Biochemist: What is the target, and where does the binder sit? I have these sequences.

Target: MAINPDYLGREYPAPEAYEVTRGKIREFAEAVNDPNPVYTDQASARAAGHPDVVAPPTFPVILGMAGSAQAIADPDLGLDFSRVVHGDQSFRYSRPLHAGDVLSSVTRITAIRALGGNELITLETAAHDADGEHVVTATMMLVARGGEA

Starting minibinder, 92 residues: SSLLLQLVVAAKALSKLAKPYAQKYSPLEASMSMDDDGILRVSIEIRRRGTDEVITLSYEKKMTEDDLRAIADDNGLEFVVDEDGEMYVRPR

Computed backbone of the complex, before any changes:
Amino acid sequence: MAINPDYLGREYPAPEAYEVTRGKIREFAEAVNDPNPVYTDQASARAAGHPDVVAPPTFPVILGMAGSAQAIADPDLGLDFSRVVHGDQSFRYSRPLHAGDVLSSVTRITAIRALGGNELITLETAAHDADGEHVVTATMMLVARGGEA
Amino acid sequence: SSLLLQLVVAAKALSKLAKPYAQKYSPLEASMSMDDDGILRVSIEIRRRGTDEVITLSYEKKMTEDDLRAIADDNGLEFVVDEDGEMYVRPR
Repeated sequence: MAINPDYLGREYPAPEAYEVTRGKIREFAEAVNDPNPVYTDQASARAAGHPDVVAPPTFPVILGMAGSAQAIADPDLGLDFSRVVHGDQSFRYSRPLHAGDVLSSVTRITAIRALGGNELITLETAAHDADGEHVVTATMMLVARGGEA
Repeated sequence: SSLLLQLVVAAKALSKLAKPYAQKYSPLEASMSMDDDGILRVSIEIRRRGTDEVITLSYEKKMTEDDLRAIADDNGLEFVVDEDGEMYVRPR
């Protein structure tokens, strides 16, 4: 079934603020096999001009995946997760993420398109710090492949 | 999951691409895609901290099954091809 276009602009606020921790940054850096000391060693990060260890550039995917899960779980949207694949992903920063950041995020449906037998949906997850300043937006395009006729 | 595989592949590619710049540059934008032909495209726009200097780095590669398996192995993940030909990874 086609995704209901009336849901363009629907929002999914994260239920809890997300604290960026040194441990999670290290875990992420290890999982992607990136040994850069700015991700793991405070002295190295501070020598590079950061207030604490910095998150790798793809770290905000954690927020985007959580937001995508909210949208996939929404029965009104009509998204069949058994036929969903990840299409594109991007991140737009106002500043780097560091250990100690506490992020409030909201995921928004920004585009719904039918293309051939597929449905394309774009989700933007915008994260703001405790001062209300934008930090990063993770954008994820999902493709719901068409079912058999 | 194929999303986990795609994430690991893209993160590794972006890390390699940005590695020479990580000490003095901060990300402005990063993007990734893999098309139907299996071509991975990654791009990152970075700024030298404290300046207006901005550079864009990009990388593309046609990913083979062997490439994906090698990346999974390097990250302690099991690469699996199911009976329908779907490729994914899972914890060992």

Structural biologist: The target is the bacterial UPF0336 protein Ndas_5102. Its site combines an exposed strand, including Q89, F91 and Y93, with neighboring helices and loops. The binder's first strand pairs with that strand, backbone to backbone, while its first helix runs from target H86 past V61 and T58 to V32 and D34. All structures and binding effects here are a prediction model's presumably reasonable guesses, not measurements.

Biochemist: Taking the starting design as the parent, what does L3V/D74I do?

Structural biologist: It is predicted to be harmless, with no benefit, so the parent stays. On the first helix, valine touches target H86 as leucine does. On the second, I74 reaches target A31, where aspartate has no stable partner. Small gains elsewhere may be offset by binder A11 leaving target V32.

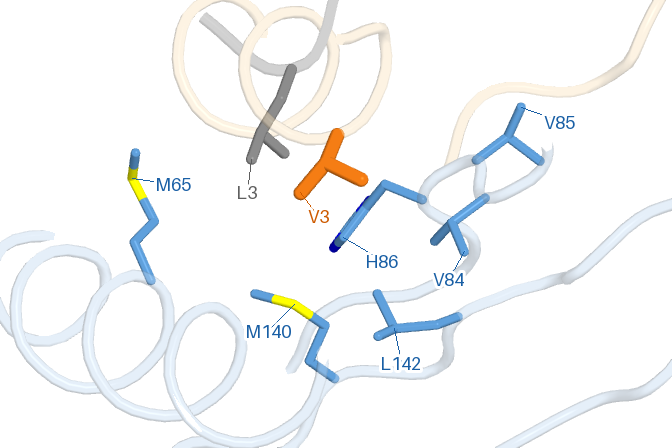
L3V is shown with the old side chain in gray, the new in orange, and target residues including M65 and H86 in blue. Here and below, any dashes link polar atoms that lie close in one sampled model; some don't hold up in repeat predictions, and the text doesn't count them.

Biochemist: What about L28N, in the first strand?

Structural biologist: Expected affinity is about the same, and the mutation is not kept. Either residue hydrogen-bonds to target Y93 through the backbone, which probably explains why a polar side chain can replace a hydrophobic one.

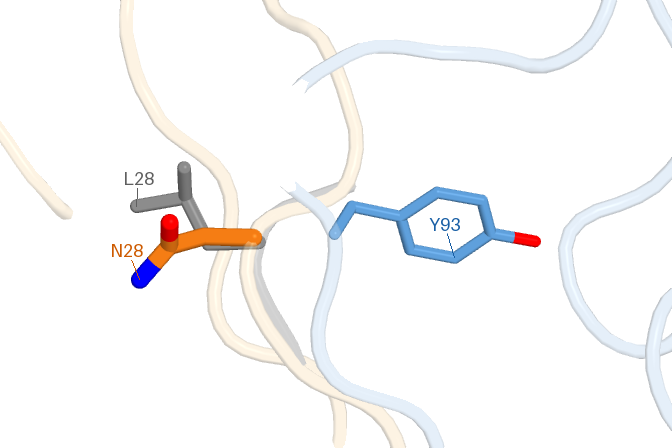
L28N is shown beside target Y93.

Biochemist: And S15T/R49H?

Structural biologist: That design is far less likely to bind, by the model, and is dropped. In the parent, helix residue S15 hydrogen-bonds to target D34, and loop residue R49 to target H50 and the A48 backbone. The variant cannot be placed reliably, so its contacts are unknown. Threonine's extra methyl might crowd the site, or histidine might lack reach, but neither mutation is tested alone.

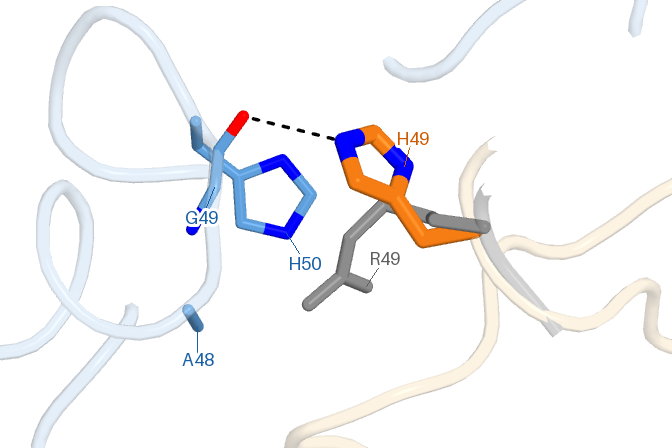
R49H is shown with target A48, G49 and H50.

Biochemist: How does L14H fare?

Structural biologist: It is predicted to be very harmful, so leucine stays. L14, on the first helix, rests against target T58, whereas with histidine the model finds no convincing arrangement of the complex. My inference is that this spot needs nonpolar packing and accommodates a polar ring poorly.

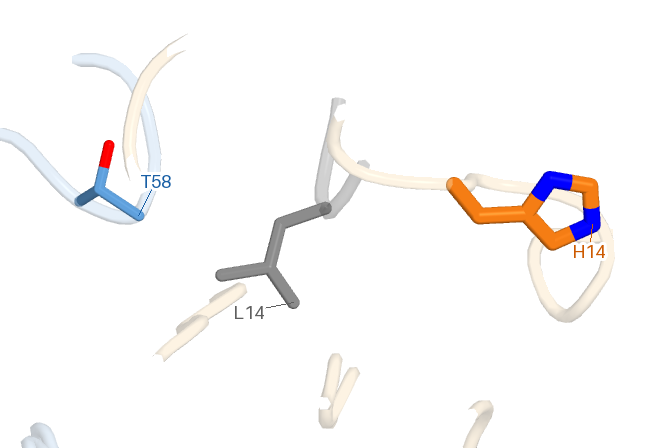
L14H is laid onto the parent's pose beside target T58.

Biochemist: Further along that helix, what does K19H do?

Structural biologist: The modelled interface improves greatly, and this design becomes the parent. Lysine only grazes target N36. Histidine lies against the target's D34, P35 and N36, hydrogen-bonding to D34 and making a backbone hydrogen bond with N36. A compact polar ring seems to fit this loop better than a long, flexible chain. Elsewhere, binder L3 picks up target F81, and binder Q23 meets target V38.

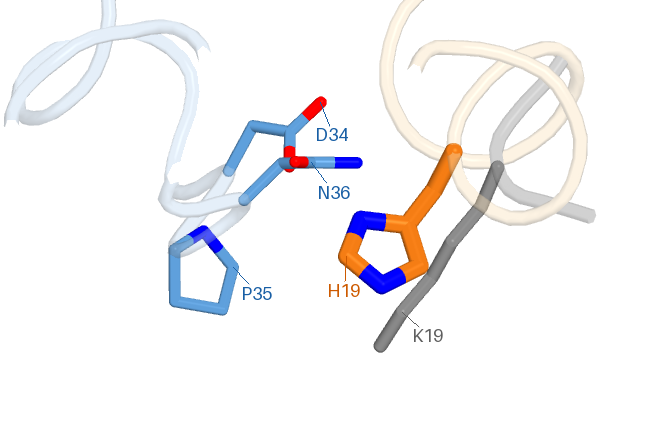
K19H is shown with target D34, P35 and N36.

Biochemist: What happens with A18Y/N75V?

Structural biologist: The pair is expected to enhance affinity, and both mutations carry forward. Alanine on the first helix scarcely reaches target P57, while tyrosine packs against it, a common pairing of aromatic and proline rings. Binder position 75 only brushes target A31 either way. The contacts point toward tyrosine, though they cannot separate the two effects.

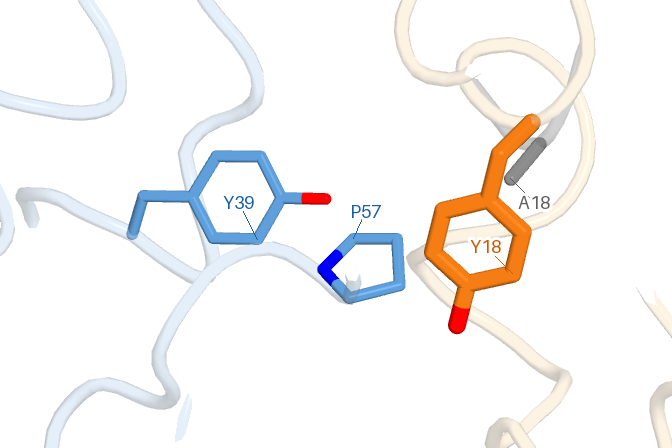
A18Y is shown near target Y39 and P57.

Biochemist: What does L3F do on that parent?

Structural biologist: The design is about as likely to bind, by the model, so L3 stays. Leucine here touches target F81, G87 and L142, and phenylalanine adds target M65 and M140. The contacts do not explain why this broader hydrophobic packing brings no gain.

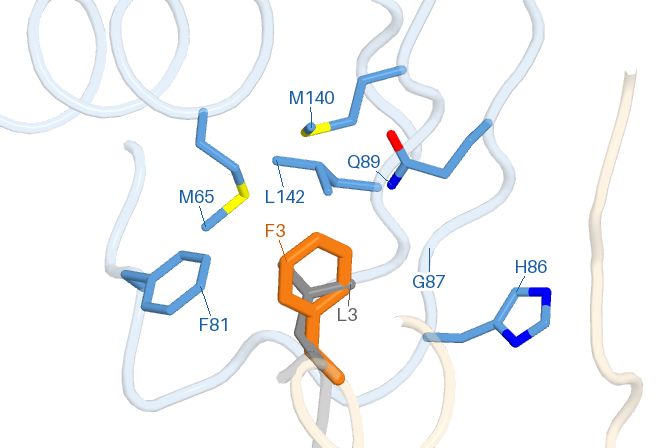
L3F is shown among target residues including M65, F81, M140 and L142.

Biochemist: And L7M/Q23H?

Structural biologist: The predicted effect is neutral, and neither is kept. Methionine covers the same target residues as leucine, V61, M65 and Q89, as suits a similarly sized hydrophobic group. Binder position 23, in a loop, remains on the fringe near target N36 and A48.

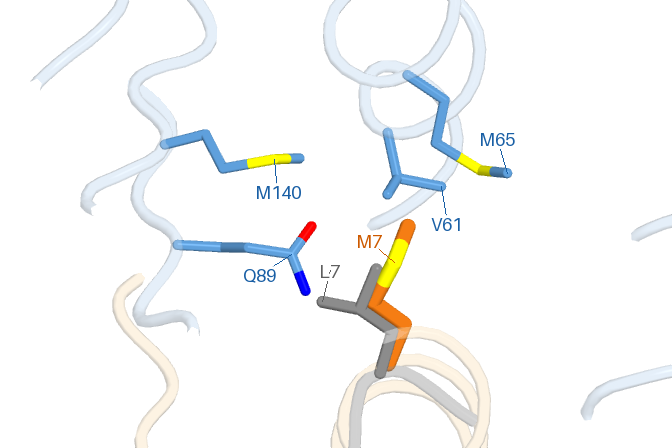
L7M is shown with target V61, M65, Q89 and M140.

Biochemist: What about removing the hydroxyl with Y18F?

Structural biologist: The modelled interface holds steady, and the parent keeps tyrosine. Both rings lie against target P57, suggesting that the hydroxyl contributes little.

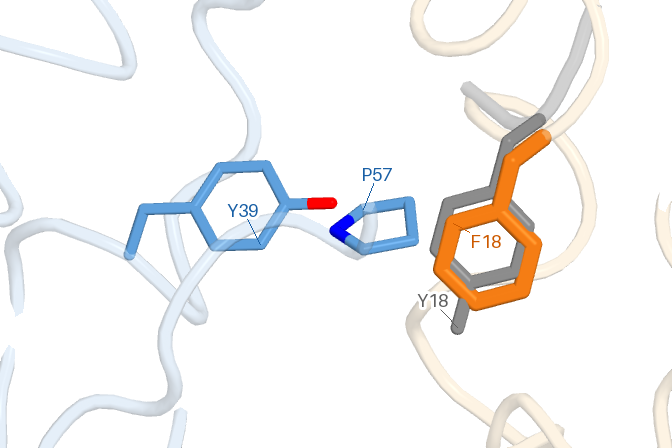
Y18F is shown beside target Y39 and P57.

Biochemist: How does H19A/S31H compare?

Structural biologist: Expected affinity hardly changes, so the parent stands. Alanine gives up histidine's hydrogen bonds and most of its contact with the target's D34 loop. Binder position 31 touches target S90 either way, and binder D36 gains a hydrogen bond to target H86. Compensation is possible, but the contacts do not really explain the result. Despite its predicted advantage over lysine, H19 appears dispensable in this combination.

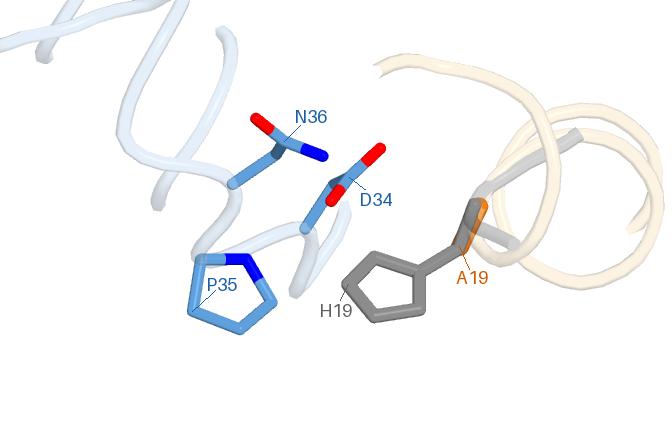
H19A is shown with target D34, P35 and N36.

Biochemist: What comes of K12I/Q23T?

Structural biologist: It is predicted to be harmless but no help, and is set aside. Isoleucine on the first helix retains lysine's contact with target V32 but cannot make its hydrogen bond to the target's A31 backbone, so that bond may matter little. Binder T23 stays peripheral, like the glutamine.

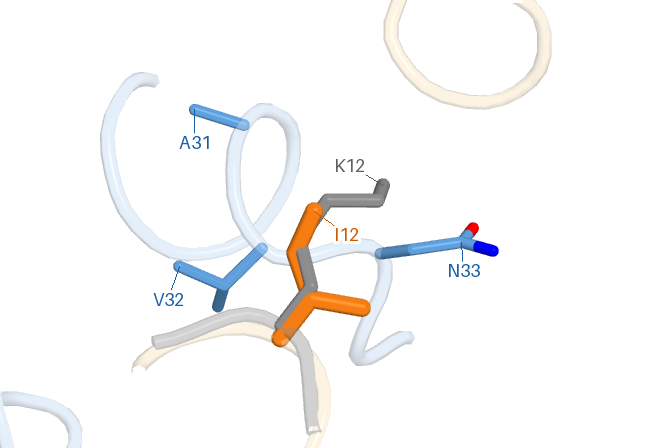
K12I is shown near target A31, V32 and N33.

Biochemist: And E29V/R49E, which changes the charges?

Structural biologist: By the model, binding is about equally likely, and the parent is unchanged. Valine in the strand largely loses glutamate's contact with target R92. Binder E49 loses arginine's hydrogen bond to target A48 and only skims target H50. Either these contacts are minor, or new ones compensate, such as binder A30 against target F91.

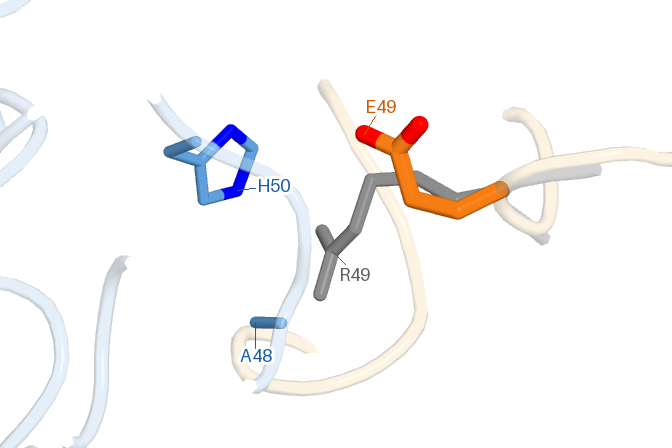
R49E is shown with target A48 and H50.

Biochemist: What does A10K/K12Y do?

Structural biologist: It is predicted to be helpful, giving a new parent. A10 on the first helix has no lasting contact, whereas lysine reaches the target strand, lying against H86 and hydrogen-bonding to it and to the backbone of H86 and G87. Its long chain and terminal amine suit exposed carbonyls. Binder Y12 loses the bond to target A31 and only brushes target V32 and N33, while binder K16 and D74 gain hydrogen bonds to N33. K10 looks the likelier contributor, but no design isolates it.

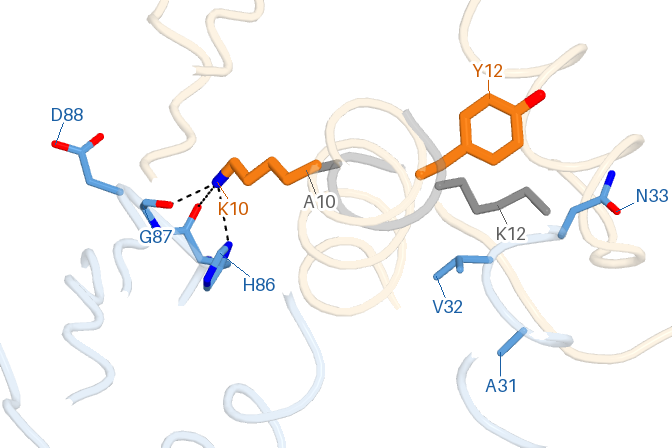
A10K and K12Y are shown with target A31, V32, N33, H86, G87 and D88.

Biochemist: How about Q6T/S15R?

Structural biologist: The modelled interface deteriorates, so both are rejected. Threonine loses most of glutamine's contact with target H86. Arginine trades serine's hydrogen bond to target D34 for bonds to the target backbone at V32 and N33, and binder K16 loses its bond to N33. Both designs that enlarge S15 fare worse, suggesting a preference for serine, although each carries a second mutation.

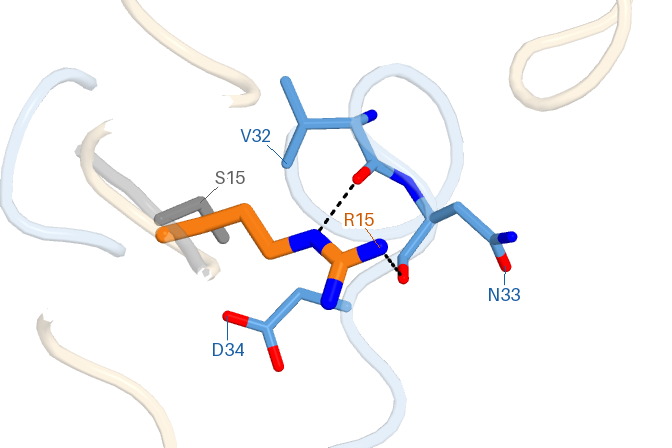
S15R is shown with target V32, N33 and D34.

Biochemist: What is the outcome for Y18A/R49K?

Structural biologist: It is expected to reduce affinity and is not adopted. Alanine gives up most of the packing on target P57. Lysine keeps arginine's hydrogen bond to target A48 but loses the one to target H50. Since the design containing R49E holds level, I suspect the missing ring, without proof.

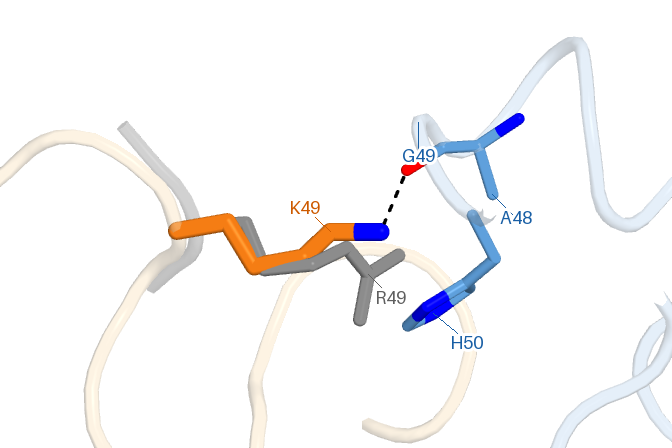
R49K is shown near target A48, G49 and H50.

Biochemist: And L7M on its own?

Structural biologist: Predicted affinity is essentially unchanged, and leucine stays. In this parent, either side chain rests on target M65 and H86, again suggesting that the two are interchangeable here.

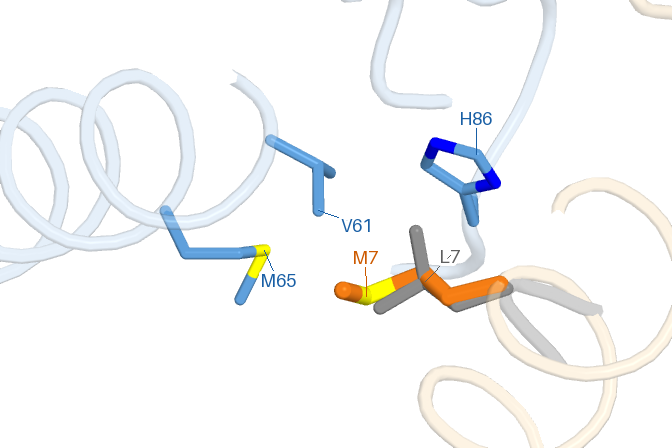
L7M is shown with target V61, M65 and H86.

Biochemist: Which design ranks best overall?

Structural biologist: The one carrying A10K/K12Y/A18Y/K19H/N75V. By the model, it is far more likely to bind than the start, and its interface is confidently predicted.

Its sequence is: SSLLLQLVVKAYALSKLYHPYAQKYSPLEASMSMDDDGILRVSIEIRRRGTDEVITLSYEKKMTEDDLRAIADDVGLEFVVDEDGEMYVRPR

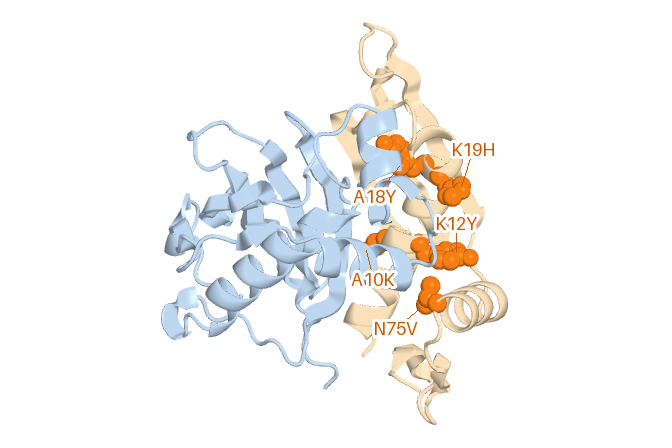
The whole complex is shown with the target in pale blue, the binder in pale orange, and side chains that differ from the start as orange spheres.

Biochemist: So what does this target want from a binder?

Structural biologist: The predictions favor a strand whose positions 28, 30 and 32 pair with the backbone of target Y93, F91 and Q89, beside a helix with well-matched side chains. On that helix, they favor lysine at 10 for target H86 and G87, leucine at 14 for target P57 and T58, serine at 15 for target D34, and an aromatic ring at 18 for P57. At 19, they strongly prefer histidine to lysine against the target's D34 loop, though alanine is tolerated alongside S31H.

They argue against histidine at 14 and, less certainly because those mutations come in pairs, against enlarging S15 or removing the ring at 18. The substitutions tried at binder positions 3, 7, 23 and 28 make little predicted difference, even when they add hydrophobic contact.